# Reshaping a nanobody against a mussel stanniocalcin-like protein

The surface this nanobody covers on its target, a stanniocalcin-like protein from Mytilus, is built mostly from helices. It is rich in tyrosine and phenylalanine, with aliphatic and charged side chains among the rings. The sequence used here may be just one domain of the protein.

Target: MTPLRYNMQDVRSECTDWAHNGTCDFYDCFEQRFPCGSSGYALGYGGKYCRKFQQPQFRSLFNAAGQVFLDKMSKCEMDAVLPFYEQQSITCSAEYDMVFKHQEDCYIQSGYCDVVLE

Starting nanobody: QVQLVESGGGLVQAGGSLRLSCAASGFTVSDVDTHWYRQAPGKEREWVAAIMANSDDTHYADSVKGRFTISRDNAKNTVYLQMNSLKPEDTAVYYCNVMIGSVSEPFGYYWGQGTQVTVSS

Every structure and every effect on binding described here comes from computation, not experiment. Residues are numbered sequentially along each chain, not by an antibody scheme. Each candidate makes one or two swaps in the best design so far, called the reference, and is compared with it. The reference begins as the starting nanobody, which the model cannot place on the target with confidence.

## Across the CDR loops

The S102D+Y109F candidate is expected to bind on par with the reference. Both swaps lie in CDR3, one adding a negative charge and the other removing a hydroxyl from an aromatic ring. The binder's placement is uncertain before and after, so there are no reliable contacts to interpret. The starting design remains the reference.

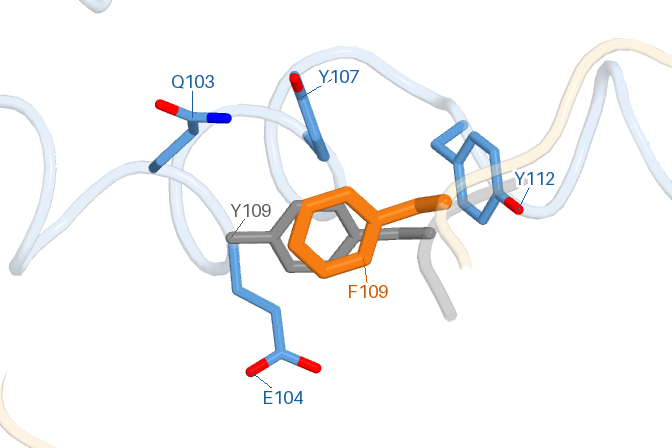
Y109F near the target's Gln103, Glu104, Tyr107 and Tyr112, with the old side chain in gray, the new one in orange and target residues in blue. Each close-up shows one of several predicted models, with close polar atoms joined by dashes; the description keeps to bonds found in a majority of the models.

The predicted effect of G108Y+Y109V is weaker binding. The pair effectively moves a tyrosine one place back along CDR3, replacing a flexible glycine and leaving a valine behind. The pose is still unresolved, and the loss cannot be assigned to either swap alone. Neither is kept.

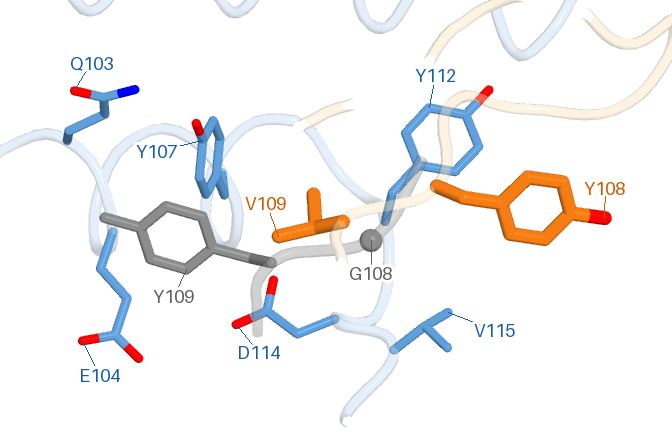
G108Y+Y109V with the target's Glu104, Tyr107, Tyr112 and Val115.

Per the model, H59I moves binding neither up nor down. This CDR2 swap trades a polar ring for a branched hydrocarbon, and the new Ile59 rests against the target's Tyr96 and Phe100. Although the reference has no dependable contacts to compare, a plausible hydrophobic contact evidently need not bring a predicted gain. The binder keeps His59.

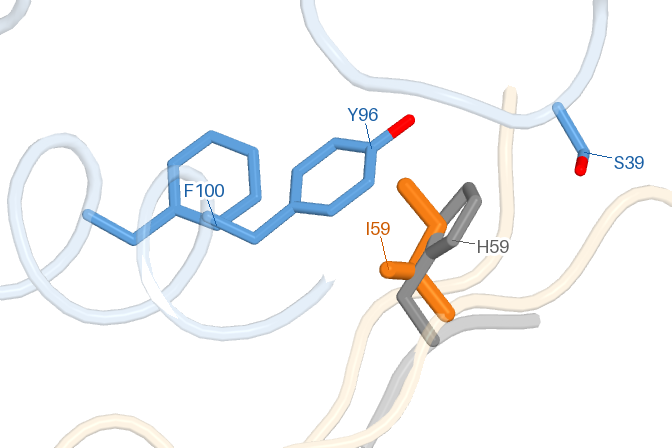
H59I beside the target's Ser39, Tyr96 and Phe100.

Compared with the reference, the binder carrying D33S+G108Y shows a predicted loss of affinity. It gives up a carboxylate in CDR1 and again puts a large ring in place of the CDR3 glycine. With no trustworthy pose, contacts cannot explain the result. G108Y is common to both setbacks so far, which casts suspicion on it without isolating it, and the pair is dropped.

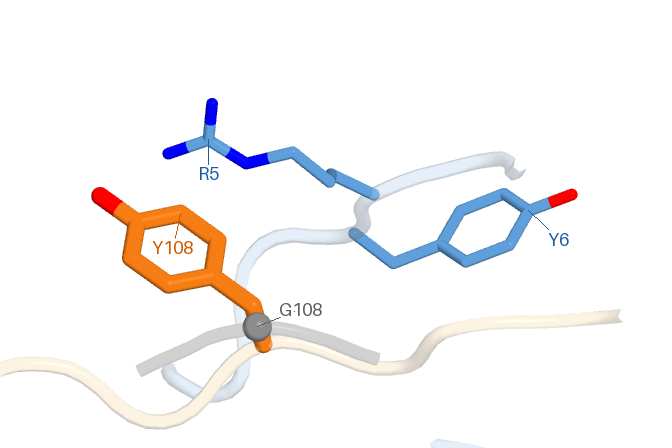
G108Y with the target's Arg5 and Tyr6, the old binder laid onto the new pose.

G101V appears, in the model, to benefit binding. Where the glycine version has no settled placement, the new Val101 in CDR3 nestles against the target's Phe62 and Phe69. Valine supplies a compact hydrophobic surface that glycine lacks, and it also restricts the backbone. Either property may help seat the loop against these rings. This candidate becomes the reference.

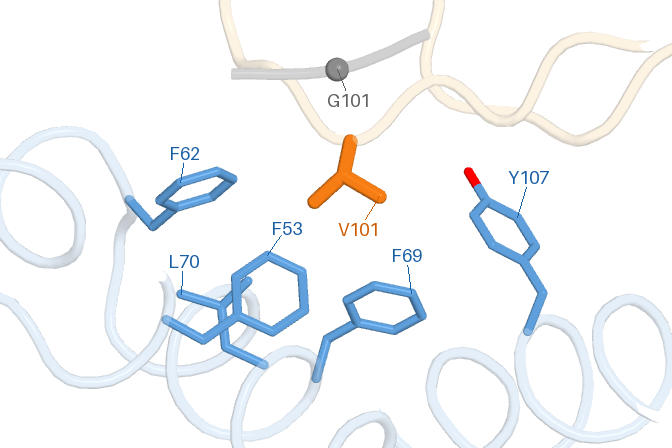
G101V among the target's Phe53, Phe62, Phe69, Leu70 and Tyr107.

## CDR2 at positions 52 and 57

The M52F candidate is predicted to bind more strongly than the reference. The binder's Met52 lies against the target's Tyr45, while Phe52 keeps that contact and also reaches the target's Tyr96 and Phe100. A broad, rigid ring seems to bridge this aromatic cluster better than a slender, flexible chain does. Elsewhere, the binder's Phe107 picks up the target's Leu117. M52F joins G101V in the reference.

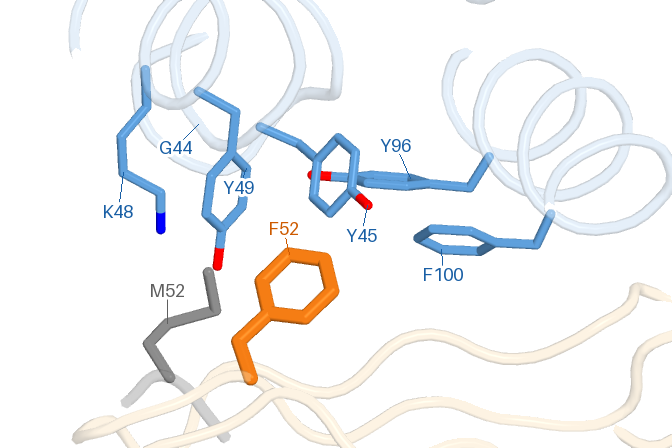
M52F with the target's Tyr45, Tyr49, Tyr96 and Phe100.

The expected effect of F52S+D57W is that binding weakens. Ser52 holds none of the packing that Phe52 provides, and the binder's Phe107 loses the target's Leu117. Meanwhile Trp57, replacing an aspartate with no lasting target contact, lies against the target's Tyr45 and hydrogen-bonds to the backbone of its Gly44. A new ring nearby apparently cannot make up for emptying position 52, though the swaps are not tested separately. The reference stands.

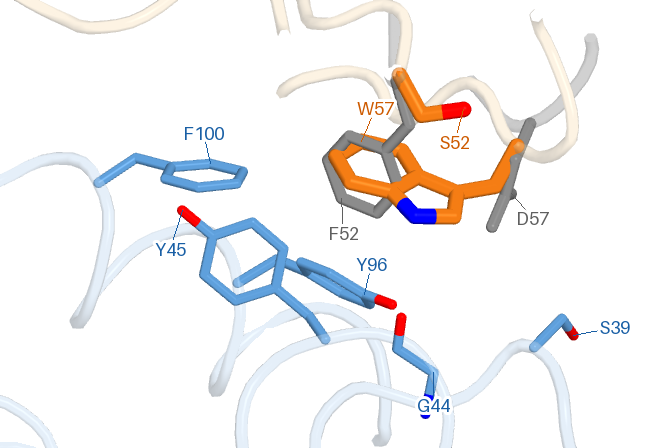
F52S+D57W beside the target's Gly44, Tyr45, Tyr96 and Phe100.

## CDR3 and the surface around the target's Tyr107

Per the model, Y109R moves binding downward. The binder's Tyr109 packs against the target's Glu104 and Tyr107 and hydrogen-bonds to the backbone of that glutamate. Arg109 stays on the target's Tyr107 and bonds to its Gln103, but forms no salt bridge with Glu104, however inviting the opposite charge looks.

Other contacts go too: the binder's Asp62 loses its hydrogen bond to the target's Thr2, and the binder's Met99 and Val101 leave the target's Met73 and Phe69, respectively. The long, charged side chain may disturb how the whole binder sits, and it is not adopted.

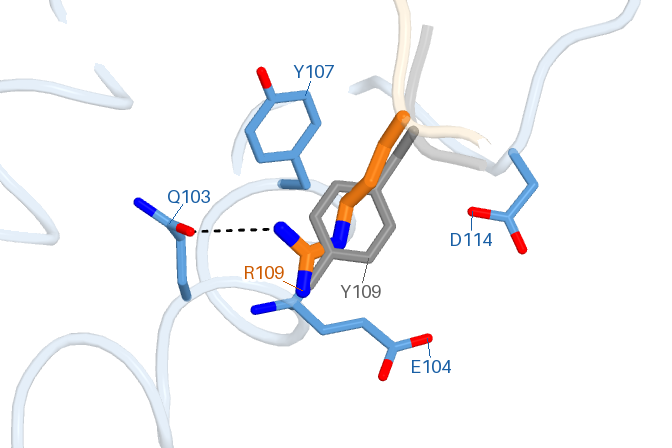
Y109R near the target's Gln103, Glu104, Tyr107 and Asp114.

Relative to the reference, the binder carrying G108I is predicted to lose affinity. Its Gly108 makes a backbone hydrogen bond to the target's Tyr107, whereas Ile108 merely grazes the target's Tyr112.

The rest of CDR3 changes partners. The binder's Pro106 gains the target's Phe62, and its Phe107 gains the target's Phe53 and Leu70. In exchange, the binder's Met99 leaves the target's Met73 and Gln103, and its Val101 leaves the target's Phe53. Together with the G108Y pairs, this suggests that the loop's shape depends on glycine's small size or backbone freedom. Gly108 stays.

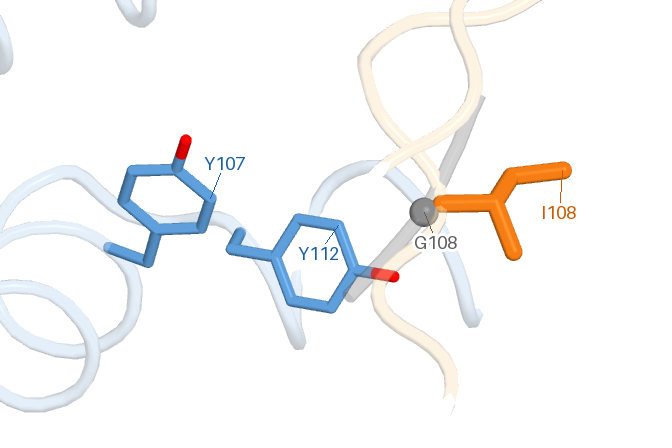
G108I next to the target's Tyr107 and Tyr112.

Y109V appears beneficial to binding in the prediction. Val109 gives up the tyrosine's hydrogen bond to the backbone of the target's Glu104, but it still packs on the target's Glu104 and Tyr107 and adds its Tyr112. The binder's Val101 now reaches the target's Tyr107, and the binder's Phe107 trades the target's Leu117 for Val116. The backbone hydrogen bond from the binder's Gly108 disappears.

A compact, nonpolar residue probably lets the loop settle closer than tyrosine or arginine allows. The same swap was part of an unfavorable pair with G108Y in the starting design, so a paired result need not hold for each member or in every background. Y109V enters the reference.

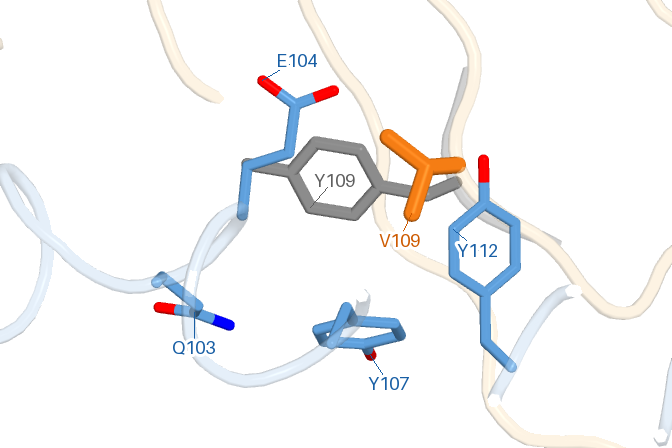
Y109V with the target's Gln103, Glu104, Tyr107 and Tyr112.

The M99N candidate is expected to bind about as well as the reference. The binder's Met99 lies along the target's Gln103, Glu104 and Tyr107, with a backbone hydrogen bond to that tyrosine. The shorter Asn99 retains packing on the tyrosine but not the bond, and instead hydrogen-bonds to the glutamine. On this partly polar stretch, the new bond seems roughly to offset what is lost. With no clear gain, methionine remains.

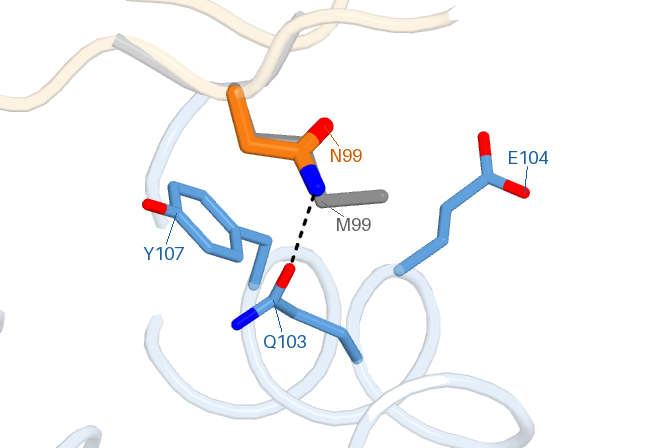
M99N beside the target's Gln103, Glu104 and Tyr107.

The computed effect of F107Y is weaker binding. The binder's Phe107 sits among the target's Phe62, Phe69, Tyr112, Val115 and Val116, and the tyrosine replacing it retains only Tyr112. Burying a hydroxyl without a hydrogen-bond partner is costly, which may be why the ring leaves most of this hydrophobic patch. The binder's Gly108 regains its backbone bond to the target's Tyr107, but that apparently does not compensate. Phenylalanine is kept.

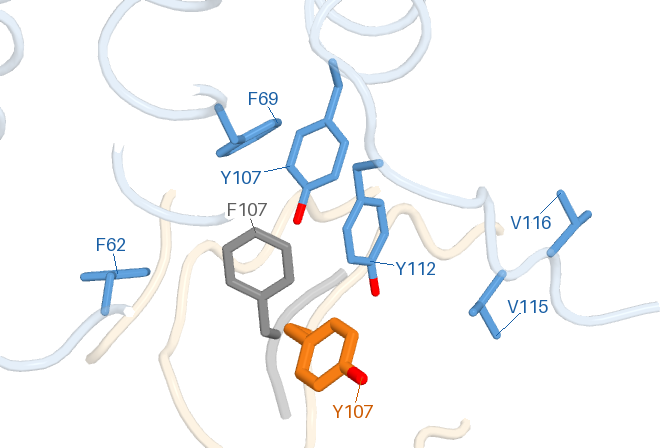
F107Y with the target's Phe62, Phe69, Tyr112, Val115 and Val116.

Per the model, binding declines after V101H. The binder's Val101 by now contacts the target's Phe53, Phe62, Phe69 and Tyr107. His101 keeps the target's Phe53 and Tyr107, hydrogen-bonds to the latter and reaches its Tyr49, but lets go of Phe62 and Phe69. The binder's Phe107 also loses the target's Val116.

The phenylalanines that histidine abandons are the ones valine engages when it first replaces glycine. The site therefore seems to value a snug, nonpolar fit above an extra hydrogen bond, and Val101 stays.

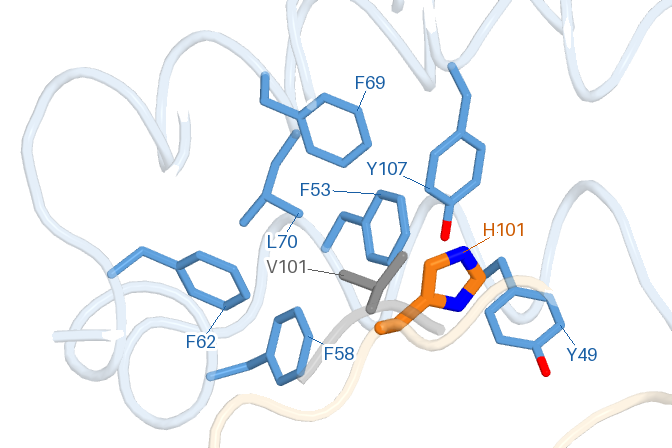
V101H among the target's Tyr49, Phe53, Phe62, Phe69 and Tyr107.

## Paired swaps in the CDR loops

Compared with the reference, the binder carrying F52I+G108D shows a large predicted loss of affinity. In the reference, Phe52 spans the target's Tyr45, Tyr96 and Phe100, while Gly108 only brushes the target's Tyr112 and Val116. After the swaps, the model can no longer place the binder reliably. Losing the flat ring could be responsible, as could putting a charge in place of the glycine beside a hydrophobic patch. The candidate is set aside.

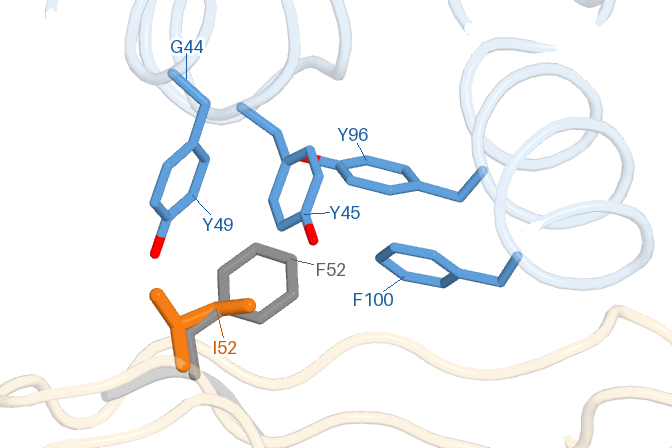
F52I with the target's Tyr45, Tyr49, Tyr96 and Phe100.

F52Y+H59K appears, by prediction, severely detrimental to binding. The reference holds the target's Tyr96 with both positions, Phe52 by packing and His59 by packing and a hydrogen bond. The candidate has no dependable pose. Both swaps bring a new hydroxyl or charge to an aromatic cluster, but their shares of the loss cannot be separated. The earlier tolerance of isoleucine at 59 says little about lysine, and neither swap is carried forward.

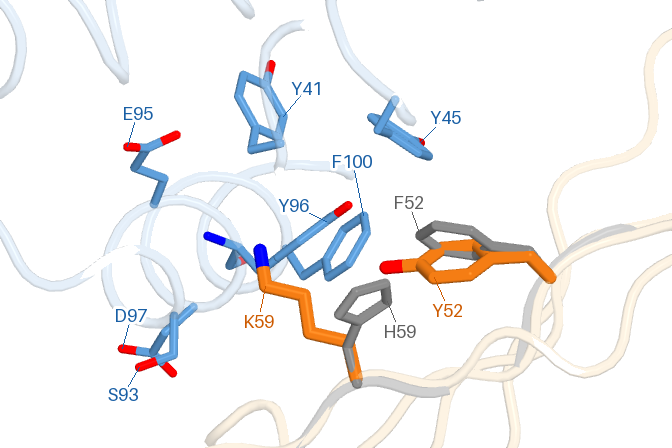
F52Y+H59K near the target's Tyr45, Tyr96, Asp97 and Phe100, with the variant laid onto the earlier design's pose.

The T34M+P106N candidate is predicted to bind more strongly than the reference. Neither position 34 in CDR1 nor position 106 in CDR3 makes a persistent target contact before or after, so the contacts do not explain the gain. An indirect effect on loop shape is possible, but neither swap can be credited alone. Both are kept.

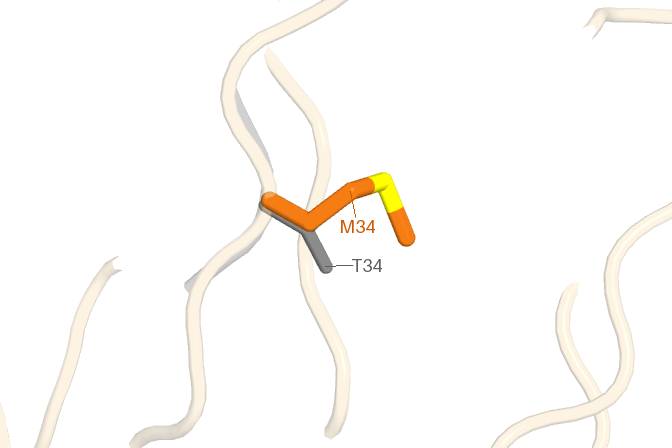
T34M, with no target residue close enough to be drawn.

## The assembled interface

The best design carries T34M+M52F+G101V+P106N+Y109V. It is predicted to bind far better than the starting nanobody, and its interface is modelled with confidence.

Final nanobody: QVQLVESGGGLVQAGGSLRLSCAASGFTVSDVDMHWYRQAPGKEREWVAAIFANSDDTHYADSVKGRFTISRDNAKNTVYLQMNSLKPEDTAVYYCNVMIVSVSENFGVYWGQGTQVTVSS

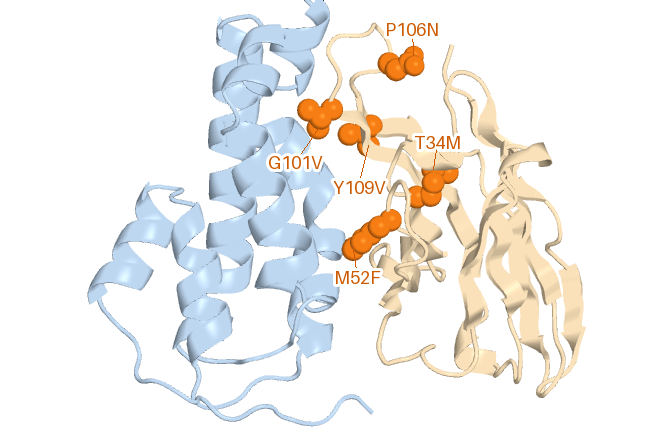
The whole final complex, with the target in pale blue, the binder in pale orange and the side chains that differ from the start as orange spheres.

The predictions favor nonpolar side chains of the right shape on two aromatic regions of this target. On one, the binder's Phe52 bridges the target's Tyr45, Tyr96 and Phe100. It is supported by the binder's His35, Tyr37 and Trp47 on Phe100, and by its His59 on Tyr96.

The other region belongs to CDR3. Small, branched residues suit binder position 101, against the target's Phe53, Phe62, Phe69 and Tyr107, and binder position 109, against its Glu104, Tyr107 and Tyr112. Binder position 107 favors an unsubstituted phenyl ring among the target's Phe69, Tyr112, Val115 and Val116. The binder's Val103 adds packing on the target's Leu61 and Phe62, while position 99 accepts methionine or asparagine.

Hydrogen bonds complete the modelled interface: the binder's Asp33 to the target's Tyr49, its Asp62 and Lys65 to the target's Thr2, and its Trp111 to the target's Glu104. Most of these supporting positions are never varied, so their preferences remain open.

In the binder, the predictions argue against histidine at 101, tyrosine at 107, arginine at 109 and replacing Gly108. They also discourage replacing Phe52, although that evidence comes only from paired swaps. Above all, they favor preserving close hydrophobic packing over trading it for an added hydrogen bond.